The target was a LysM domain protein from Pasteurellaceae.

Target sequence: MGLFDFVGEIGRKLFSKKEDAAEAVTKHLNEDNPGLENVVVKVEDGVAFIEGNAESASALEKAVLMVGNVEGITSVNVDKVVIKSGESLAGDDEFYVIQKGDTLWKIAEKTYGNGAKYTAIVDANKEVIKDADKIFPGQKIRLPKAL

Starting minibinder: DEFFRNPLLARLAFNFFAKHPEYSPGFHERILRVARSPEGREALRAVLKVFKRPSNSPRQGRDMLESSIRLAEQ

Predicted structure:
């Protein structure tokens, strides 16, 4: 599963009614805005369409993860986002969907050969991981390259 | 040391480090030092027993303890 596809049944519950989705998701993104200007999120049929200007590719990736890990969202579209730095989404970081029974320690042990490096995973996902012990199956996270 | 004699204190510490992982490396190093001796490993295993499989156990803490004991026994 790439950056833009998400498990709709999993994620933070921000809205109950479809007509509330766009406002709730836009507010969510703006409360911890990773570097987007003039941001608007529209939601249709489980697809979140982000519009605006991202200061960098990293800022846009963070926004996609924030929006996509909301319950009810199955994909994120960024066709109308302009990245001000001129960067493209290079896909340098790996993305991983949390499985049942996973811990960040075990993921770090498998990925980096050292479970103690779970702290780097937390640091890379501060916008969606506030407590290392509170991760959920279906949640998508960034696995930093080479440590 | 004394810290691992009280499993409730150990649980609180691991819960703290789940929210503040920047302090975790120093704590991990202390656990590795304790794990160097058979007596230390016994104490760490006693903490693990208290951490049983309840839904809100410190998951990173359990994995850290298990990994540290395993490494010390190689």
């Amino acid at each position: 599963m790439g950056l833009f596809d998400f498990v709709g049944e999993i994620g933070r519950k921000l809205f109950s009614k479809k007509e509330d989705a766009a406002e709730a998701v836009t507010k969510h993104l703006n409360e911890d805005n990773p570097g987007l200007e003039n941001v608007v999120v529209k939601v249709e049929d489980g697809v979140a369409f982000i519009e605006g200007n991202a200061e960098s590719a990293s800022a846009l990736e963070k926004a996609v993860l924030m929006v996509g890990n909301v319950e009810g969202i199955t994909s994120v579209n960024v066709d109308k986002v302009v990245i001000k730095s001129g960067e493209s989404l290079a896909g340098d970081d790996e993305f991983y969907v949390i499985q049942k029974g996973d811990t960040l320690w075990k993921i770090a042990e498998k990925t980096y050969g050292n479970g103690a490096k779970y702290t780097a995973i937390v640091d890379a996902n501060k916008e969606v991981i506030k407590d290392a012990d509170k991760i959920f199956p279906g949640q998508k996270i960034r696995l930093p390259k080479a440590l | 040391d004394e810290f691992f004699r009280n499993p409730l204190l150990a649980r609180l510490a691991f819960n703290f480090f789940a929210k503040h992982p920047e302090y975790s490396p120093g704590f991990h190093e202390r656990i590795l030092r304790v794990a160097r001796s058979p007596e230390g490993r016994e104490a760490l295993r006693a903490v693990l027993k208290v951490f049983k499989r309840p839904s809100n156990s410190p998951r990173q803490g359990r994995d850290m303890l298990e990994s540290s004991i395993r490494l010390a026994e190689q």

All structures and binding effects described here are model predictions, and experiments might show something different.

The first candidate, Q60N+S67D, was predicted to diminish binding relative to the starting design. Gln60, in the binder's fourth helix, had hydrogen-bonded to the target's Asp133 and the backbone of Trp105 and Ala132, while resting against Leu104, Tyr118 and Ala132. Binder Ser67, two turns along, had touched target Trp105. The variant could not be placed reliably on the target, and the loss could not be assigned to either edit.

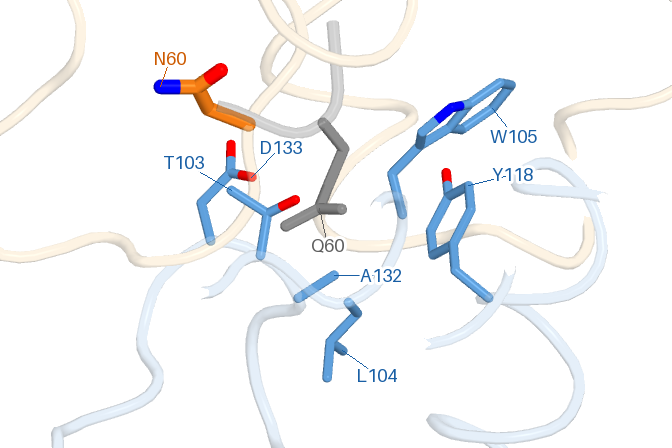
Q60N, laid onto the earlier design's pose, with the old side chain gray, the new one orange and target Thr103, Leu104, Trp105, Tyr118, Ala132 and Asp133 blue. Only one of the repeated predictions is pictured each time, with dashes for its possible hydrogen bonds; the text goes by what most predictions agree on, which may be fewer bonds.

Q60N alone was also expected to reduce affinity. Asparagine retains the amide of glutamine but is one methylene shorter, so the same hydrogen bonds would require a different geometry. That may have been awkward in this sequence, although there was no dependable bound structure to show it.

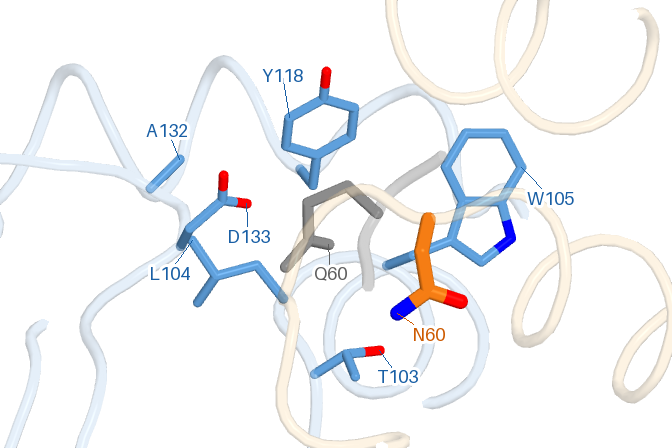
Q60N among target Thr103, Leu104, Trp105, Tyr118, Ala132 and Asp133.

E2L+S67D was predicted to stabilize the complex and became the best design so far. Binder position 2, in a loop, had no persistent contact with the target as either glutamate or leucine. Asp67 lay against target Trp105 as the serine had, and brought a negative charge close to target Glu109, which would ordinarily be unfavorable. The contacts therefore did not explain the gain.

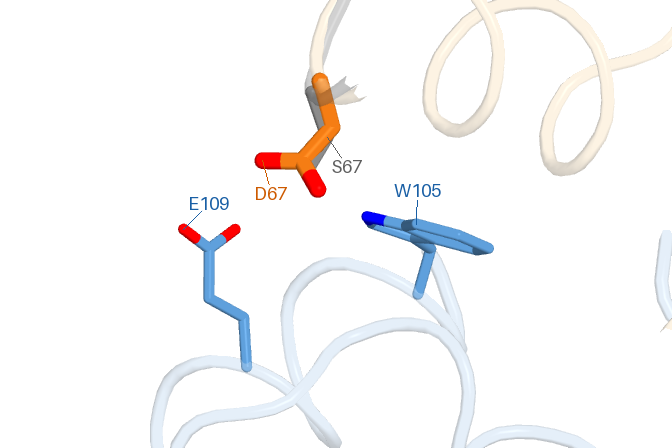
S67D beside target Trp105 and Glu109.

Made on this new background, A18V+K19Y was expected to reduce affinity greatly. In the binder's first helix, Ala18 had shared a main-chain hydrogen bond with target Ala132 and fitted against Asp133, while binder Lys19 had touched target Asp131. No credible binding mode emerged for the variant. A branched valine may have crowded the close approach of the backbones, or tyrosine may have suited the acidic surface less well than lysine.

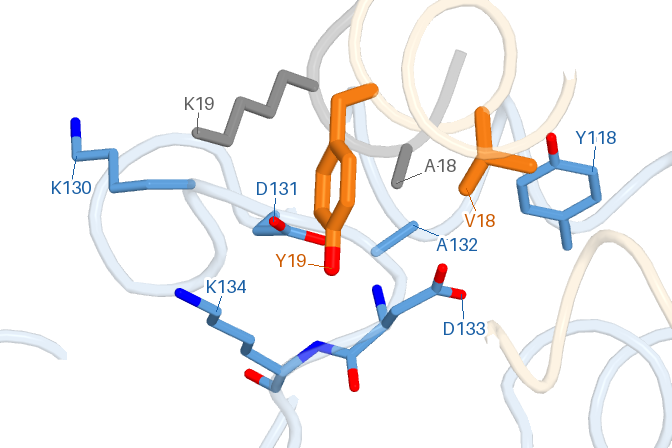
A18V+K19Y, overlaid on the earlier design's pose, near target Tyr118, Lys130, Asp131, Ala132, Asp133 and Lys134.

The candidate S57A+D63N was predicted to destabilize the complex severely. Binder Ser57, in a loop, had only grazed target Asp133, whereas Asp63 in the fourth helix had hydrogen-bonded to target Thr103 and lain against Trp105 and Lys106. Removing a negative charge beside that lysine was a plausible cost, but the edits were not separated and the variant's placement was uncertain.

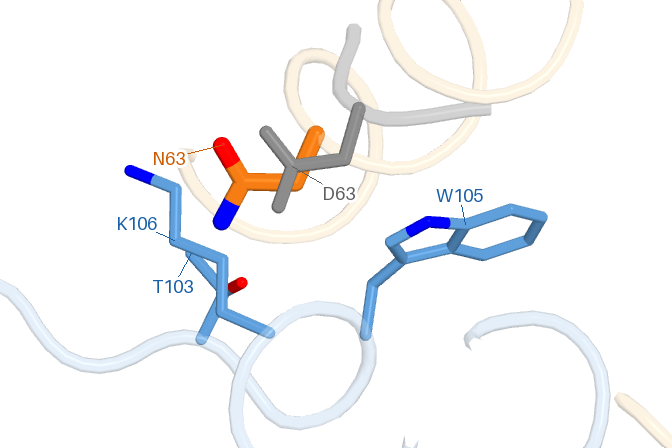
D63N, superimposed on the earlier design's pose, with target Thr103, Trp105 and Lys106.

E22K+S24G, both in the binder's second helix, was predicted to diminish binding. Glu22 had made no lasting contact with the target, but Ser24 had hydrogen-bonded to target Tyr118. Glycine lacks a hydroxyl and tends to loosen helices, either of which might have mattered. Without a trustworthy model of the complex, the charge reversal remained a possible cause too.

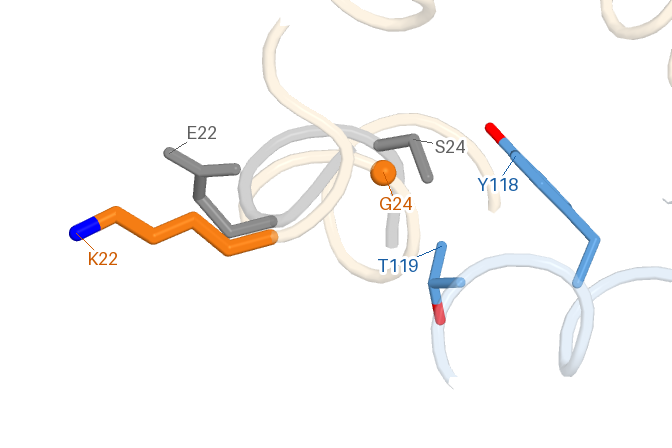
E22K+S24G with target Tyr118 and Thr119.

Q60N, now added to the design carrying E2L+S67D, was expected to reduce affinity sharply. Here binder Gln60 had hydrogen-bonded to the target backbone at Leu104 as well as Trp105 and Ala132. The shorter amide again left the binding mode unresolved, suggesting that this network was sensitive to small changes.

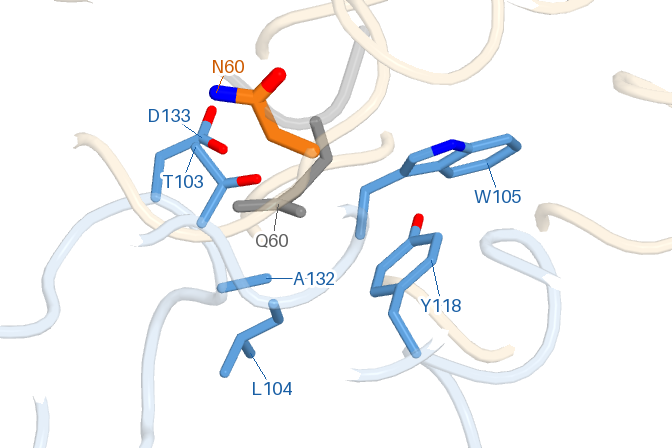
Q60N, laid onto the earlier design's pose, amid target Thr103, Leu104, Trp105, Tyr118, Ala132 and Asp133.

The single edit F17I was predicted to boost binding, and it joined E2L+S67D in the best design so far. Phe17, in the binder's first helix, had no regular partner on the target, and isoleucine just brushed target Tyr118. So light a touch hardly accounted for the gain. The smaller aliphatic side chain might instead have helped the helix settle, including the neighboring Ala18.

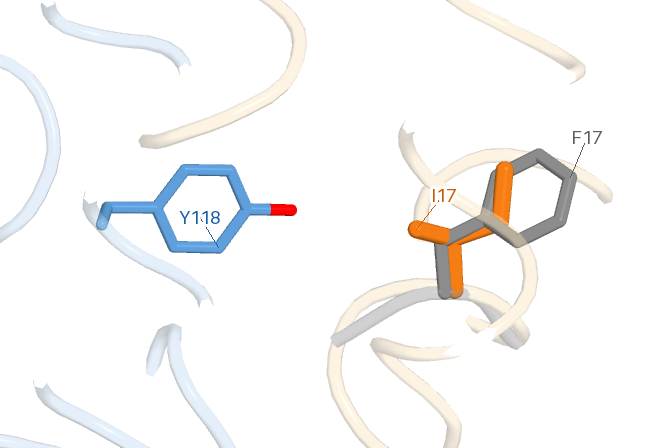
F17I next to target Tyr118.

With Ile17 in place, Q60N was predicted to diminish binding substantially. Binder Gln60 had still held its hydrogen bonds to target Leu104, Trp105, Ala132 and Asp133, and the asparagine variant found no well-defined position. The change in the first helix had apparently not made the shorter side chain acceptable.

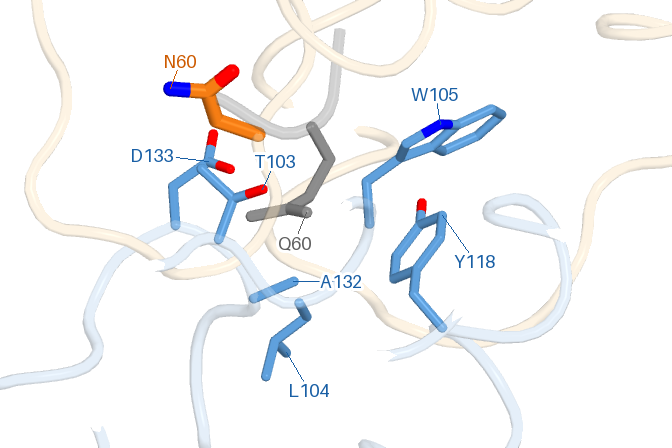
Q60N, overlaid on the earlier design's pose, with target Thr103, Leu104, Trp105, Tyr118, Ala132 and Asp133.

A46S+Q60N was likewise predicted to destabilize the complex greatly. Ala46 sat in the binder's third helix without a stable contact with the target. The variant's orientation was again uncertain, and because Q60N alone had been enough for a large predicted loss, the serine seemed to offer no rescue.

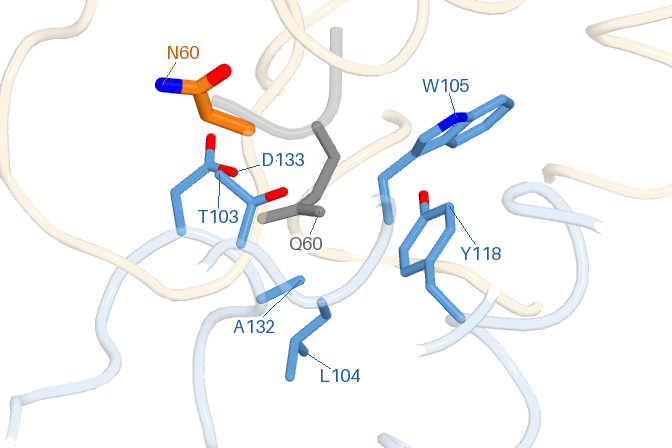
Q60N, superimposed on the earlier design's pose, facing target Thr103, Leu104, Trp105, Tyr118, Ala132 and Asp133.

The pair K19R+Q60S was expected to reduce affinity by a wide margin. Arginine preserved the positive charge of binder Lys19, which had rested on target Asp131. Serine was the more drastic substitution, probably too short to span the target backbone groups that Gln60 had linked. This remained an inference, since no reliable complex was obtained and neither edit was tried alone.

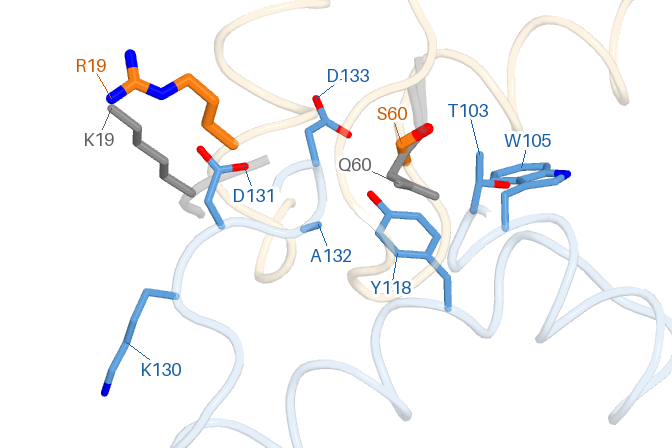
K19R+Q60S, laid onto the earlier design's pose, with target Thr103, Trp105, Tyr118 and Lys130 through Asp133.

H28F+R59D was predicted to diminish binding severely. His28, in the binder's second helix, had leaned on target Trp105. Arg59, in the fourth, had hydrogen-bonded to the backbone of target Asp102 and Asp133. An aspartate side chain cannot normally donate such bonds and could be repelled by these acidic residues. The variant lacked a convincing placement, however, and the phenylalanine may also have contributed.

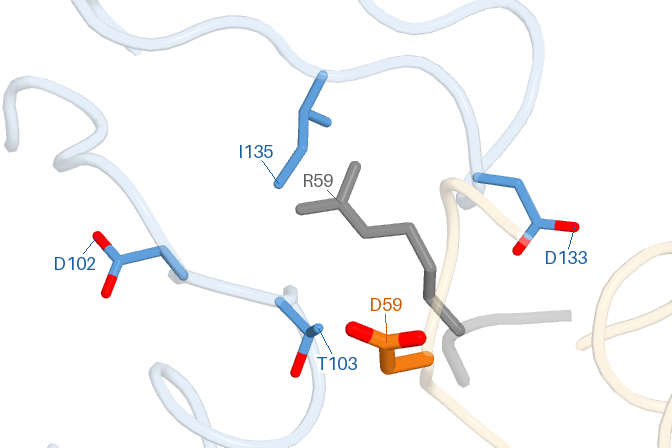
R59D near target Asp102, Thr103, Asp133 and Ile135.

I17L+R59Y was expected to reduce affinity greatly. Binder Leu17 skimmed target Tyr118 much as isoleucine had. Tyr59 stayed against target Asp133 but lost the arginine's hydrogen bonds to that residue and Asp102, the likeliest cost. Elsewhere, binder Lys19 exchanged its simple contact with target Asp131 for a salt bridge, binder Pro58 and Gln60 gained contacts with target Ile135 and Thr103, respectively, and binder Pro21 left target Thr119. The new interactions evidently did not compensate.

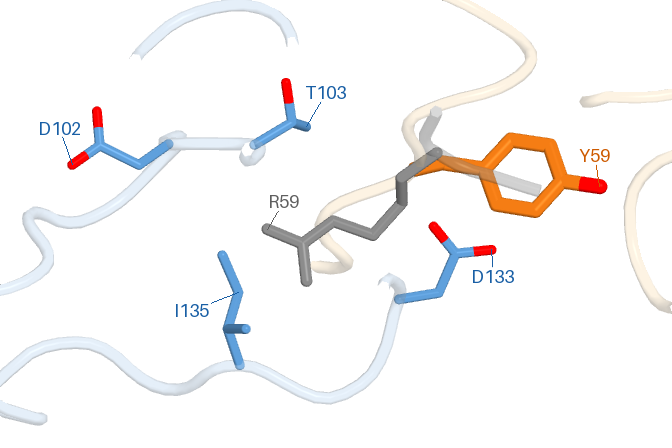
R59Y beside target Asp102, Thr103, Asp133 and Ile135.

P54M+Q60N was expected to enhance affinity, and both edits were carried into the best design so far. Binder Asn60 kept the hydrogen bonds to target Asp133 and the backbone of Leu104, Trp105 and Ala132. It still lay against target Tyr118, though it gave up close packing with Leu104 and Ala132. Binder position 54, in a loop, had no sustained target contact before or after. Since Q60N alone had fared much worse on the same background, P54M appeared to make the difference. The contacts did not show how, but removing a rigid proline may have let the loop adjust and bring the shorter amide within reach.

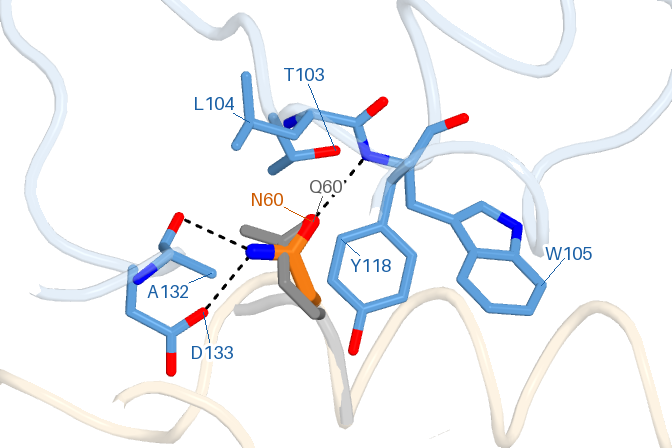
Q60N surrounded by target Thr103, Leu104, Trp105, Tyr118, Ala132 and Asp133.

Against that design, N60I+M64K was predicted to destabilize the complex substantially. Isoleucine had no polar side-chain group to take over the hydrogen bonds of binder Asn60. One helical turn away, lysine put a charge where the nonpolar Met64 had covered target Trp105. Either change could have been harmful, and the modelled complex was too uncertain to distinguish them.

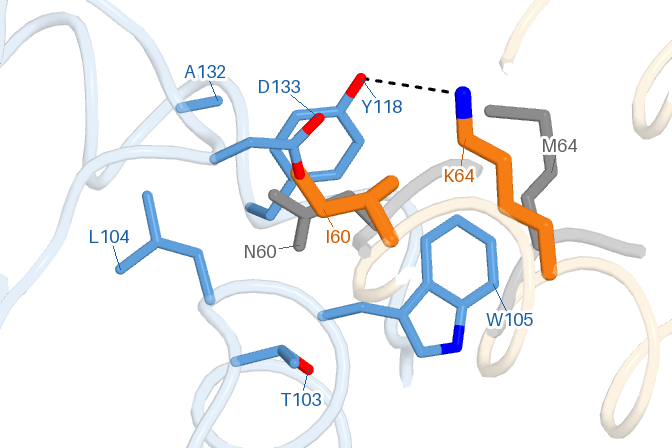
N60I+M64K with target Thr103, Leu104, Trp105, Tyr118, Ala132 and Asp133.

The candidate P21H+D63S was predicted to diminish binding sharply. Pro21, in the binder's second helix, had nestled against target Thr119 and Val122, whereas histidine found no consistent partner. Binder Ser63 kept the hydrogen bond to target Thr103 and the contact with Trp105, but no longer reached Lys106. The binder also shifted: its Tyr23 met target Trp105, Ala116 and Tyr118, while its Ala18 and Lys19 lost their hold on the target loop from Asp131 to Asp133. The cost thus seemed to extend beyond the edited positions.

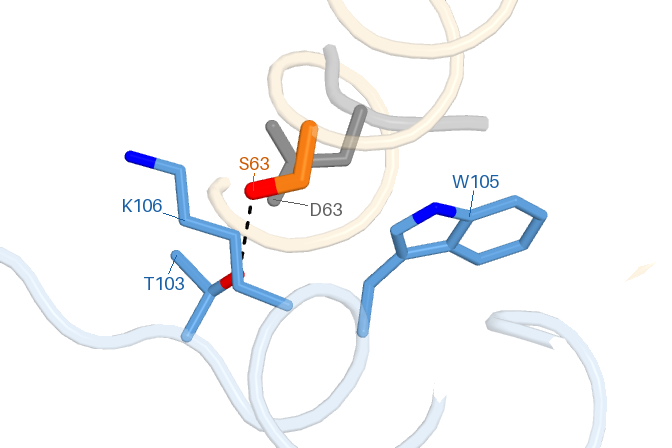
D63S alongside target Thr103, Trp105 and Lys106.

A18R+R59A was expected to reduce affinity severely. Binder Arg18 formed salt bridges with target Asp131 and Asp133, but it approached the like charge of target Lys134 and lost the main-chain hydrogen bond to Ala132. Binder Ala59 kept only its own backbone bond to target Asp133, forfeiting the arginine's bonds to the backbone of Asp102, Asp133 and Ile135. Binder Pro21 also parted from target Thr119. New charge pairs appeared to be a poor exchange for well-placed backbone hydrogen bonds.

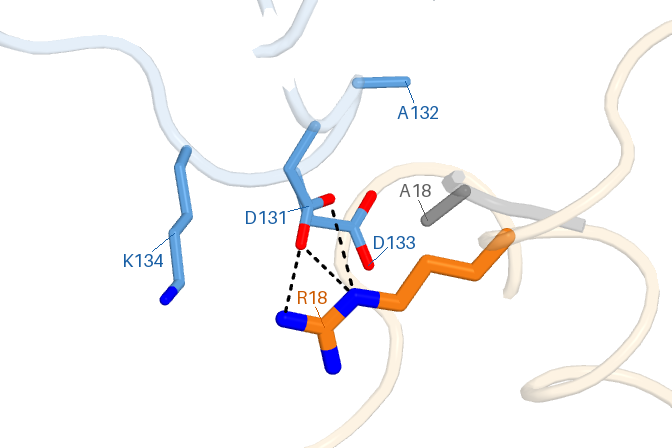
A18R near target Asp131, Ala132, Asp133 and Lys134.

A18S+N60F was predicted to destabilize the complex greatly. Binder Ser18 preserved the main-chain bond to target Ala132 and added a hydrogen bond to Asp131, which also gained a salt bridge from binder Lys19. Phe60 pressed against target Tyr118 and Asp133 but could make none of the amide's hydrogen bonds, and the adjacent binder Arg59 lost its bond to target Asp102. The loss of this polar network probably outweighed the additions.

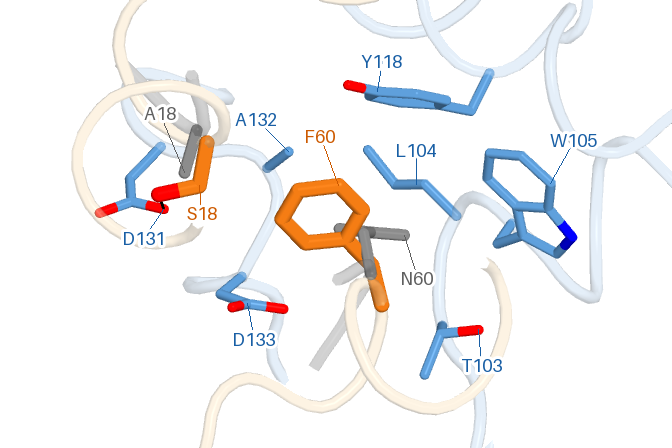
A18S+N60F among target Thr103, Leu104, Trp105, Tyr118, Asp131, Ala132 and Asp133.

The best design overall carried E2L+F17I+P54M+Q60N+S67D. Together these edits were predicted to boost binding greatly over the starting design, and the interface was modelled with confidence.

Final minibinder: DLFFRNPLLARLAFNFIAKHPEYSPGFHERILRVARSPEGREALRAVLKVFKRMSNSPRNGRDMLEDSIRLAEQ

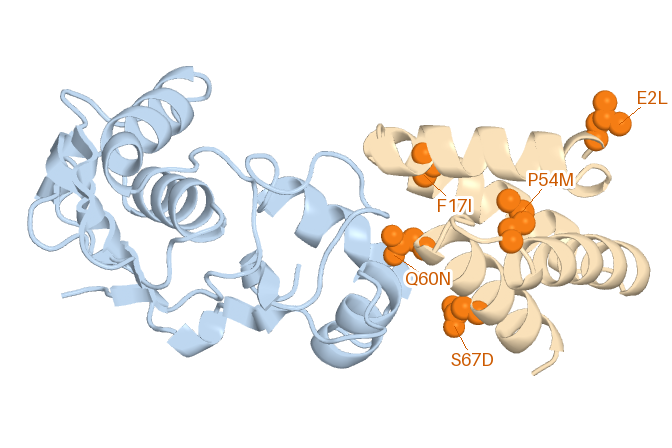
The whole final complex, with the target pale blue, the binder pale orange and the side chains that differ from the start as orange spheres.

The predictions favored a binder that used its fourth helix to hydrogen-bond to the target's backbone. Binder position 59 called for arginine, a long, positive donor reaching target Asp102, Asp133 and Ile135. Position 60 called for an amide linking target Leu104, Trp105, Ala132 and Asp133, with asparagine favored only alongside binder Met54. Around this center, binder His28, Asp63, Met64 and Asp67 lined target Trp105, Asp63 also engaged target Thr103 and Lys106, and binder Arg70 formed a salt bridge with target Glu109. In the binder's first two helices, the preferred set was isoleucine at 17, a small alanine at 18, lysine at 19 beside target Asp131, proline at 21 against target Thr119 and Val122, and a serine hydroxyl at 24 for target Tyr118.

Most of these preferences rested on paired edits or on contacts alone, so individual contributions remained uncertain. Within that limit, the predictions argued against acidic, aromatic or truncated side chains at binder position 59, serine or hydrophobic residues at 60, added bulk at 18, and loss of the carboxylate at 63. Above all, they favored preserving the hydrogen bonds to the target backbone over trading them for extra salt bridges or aromatic packing.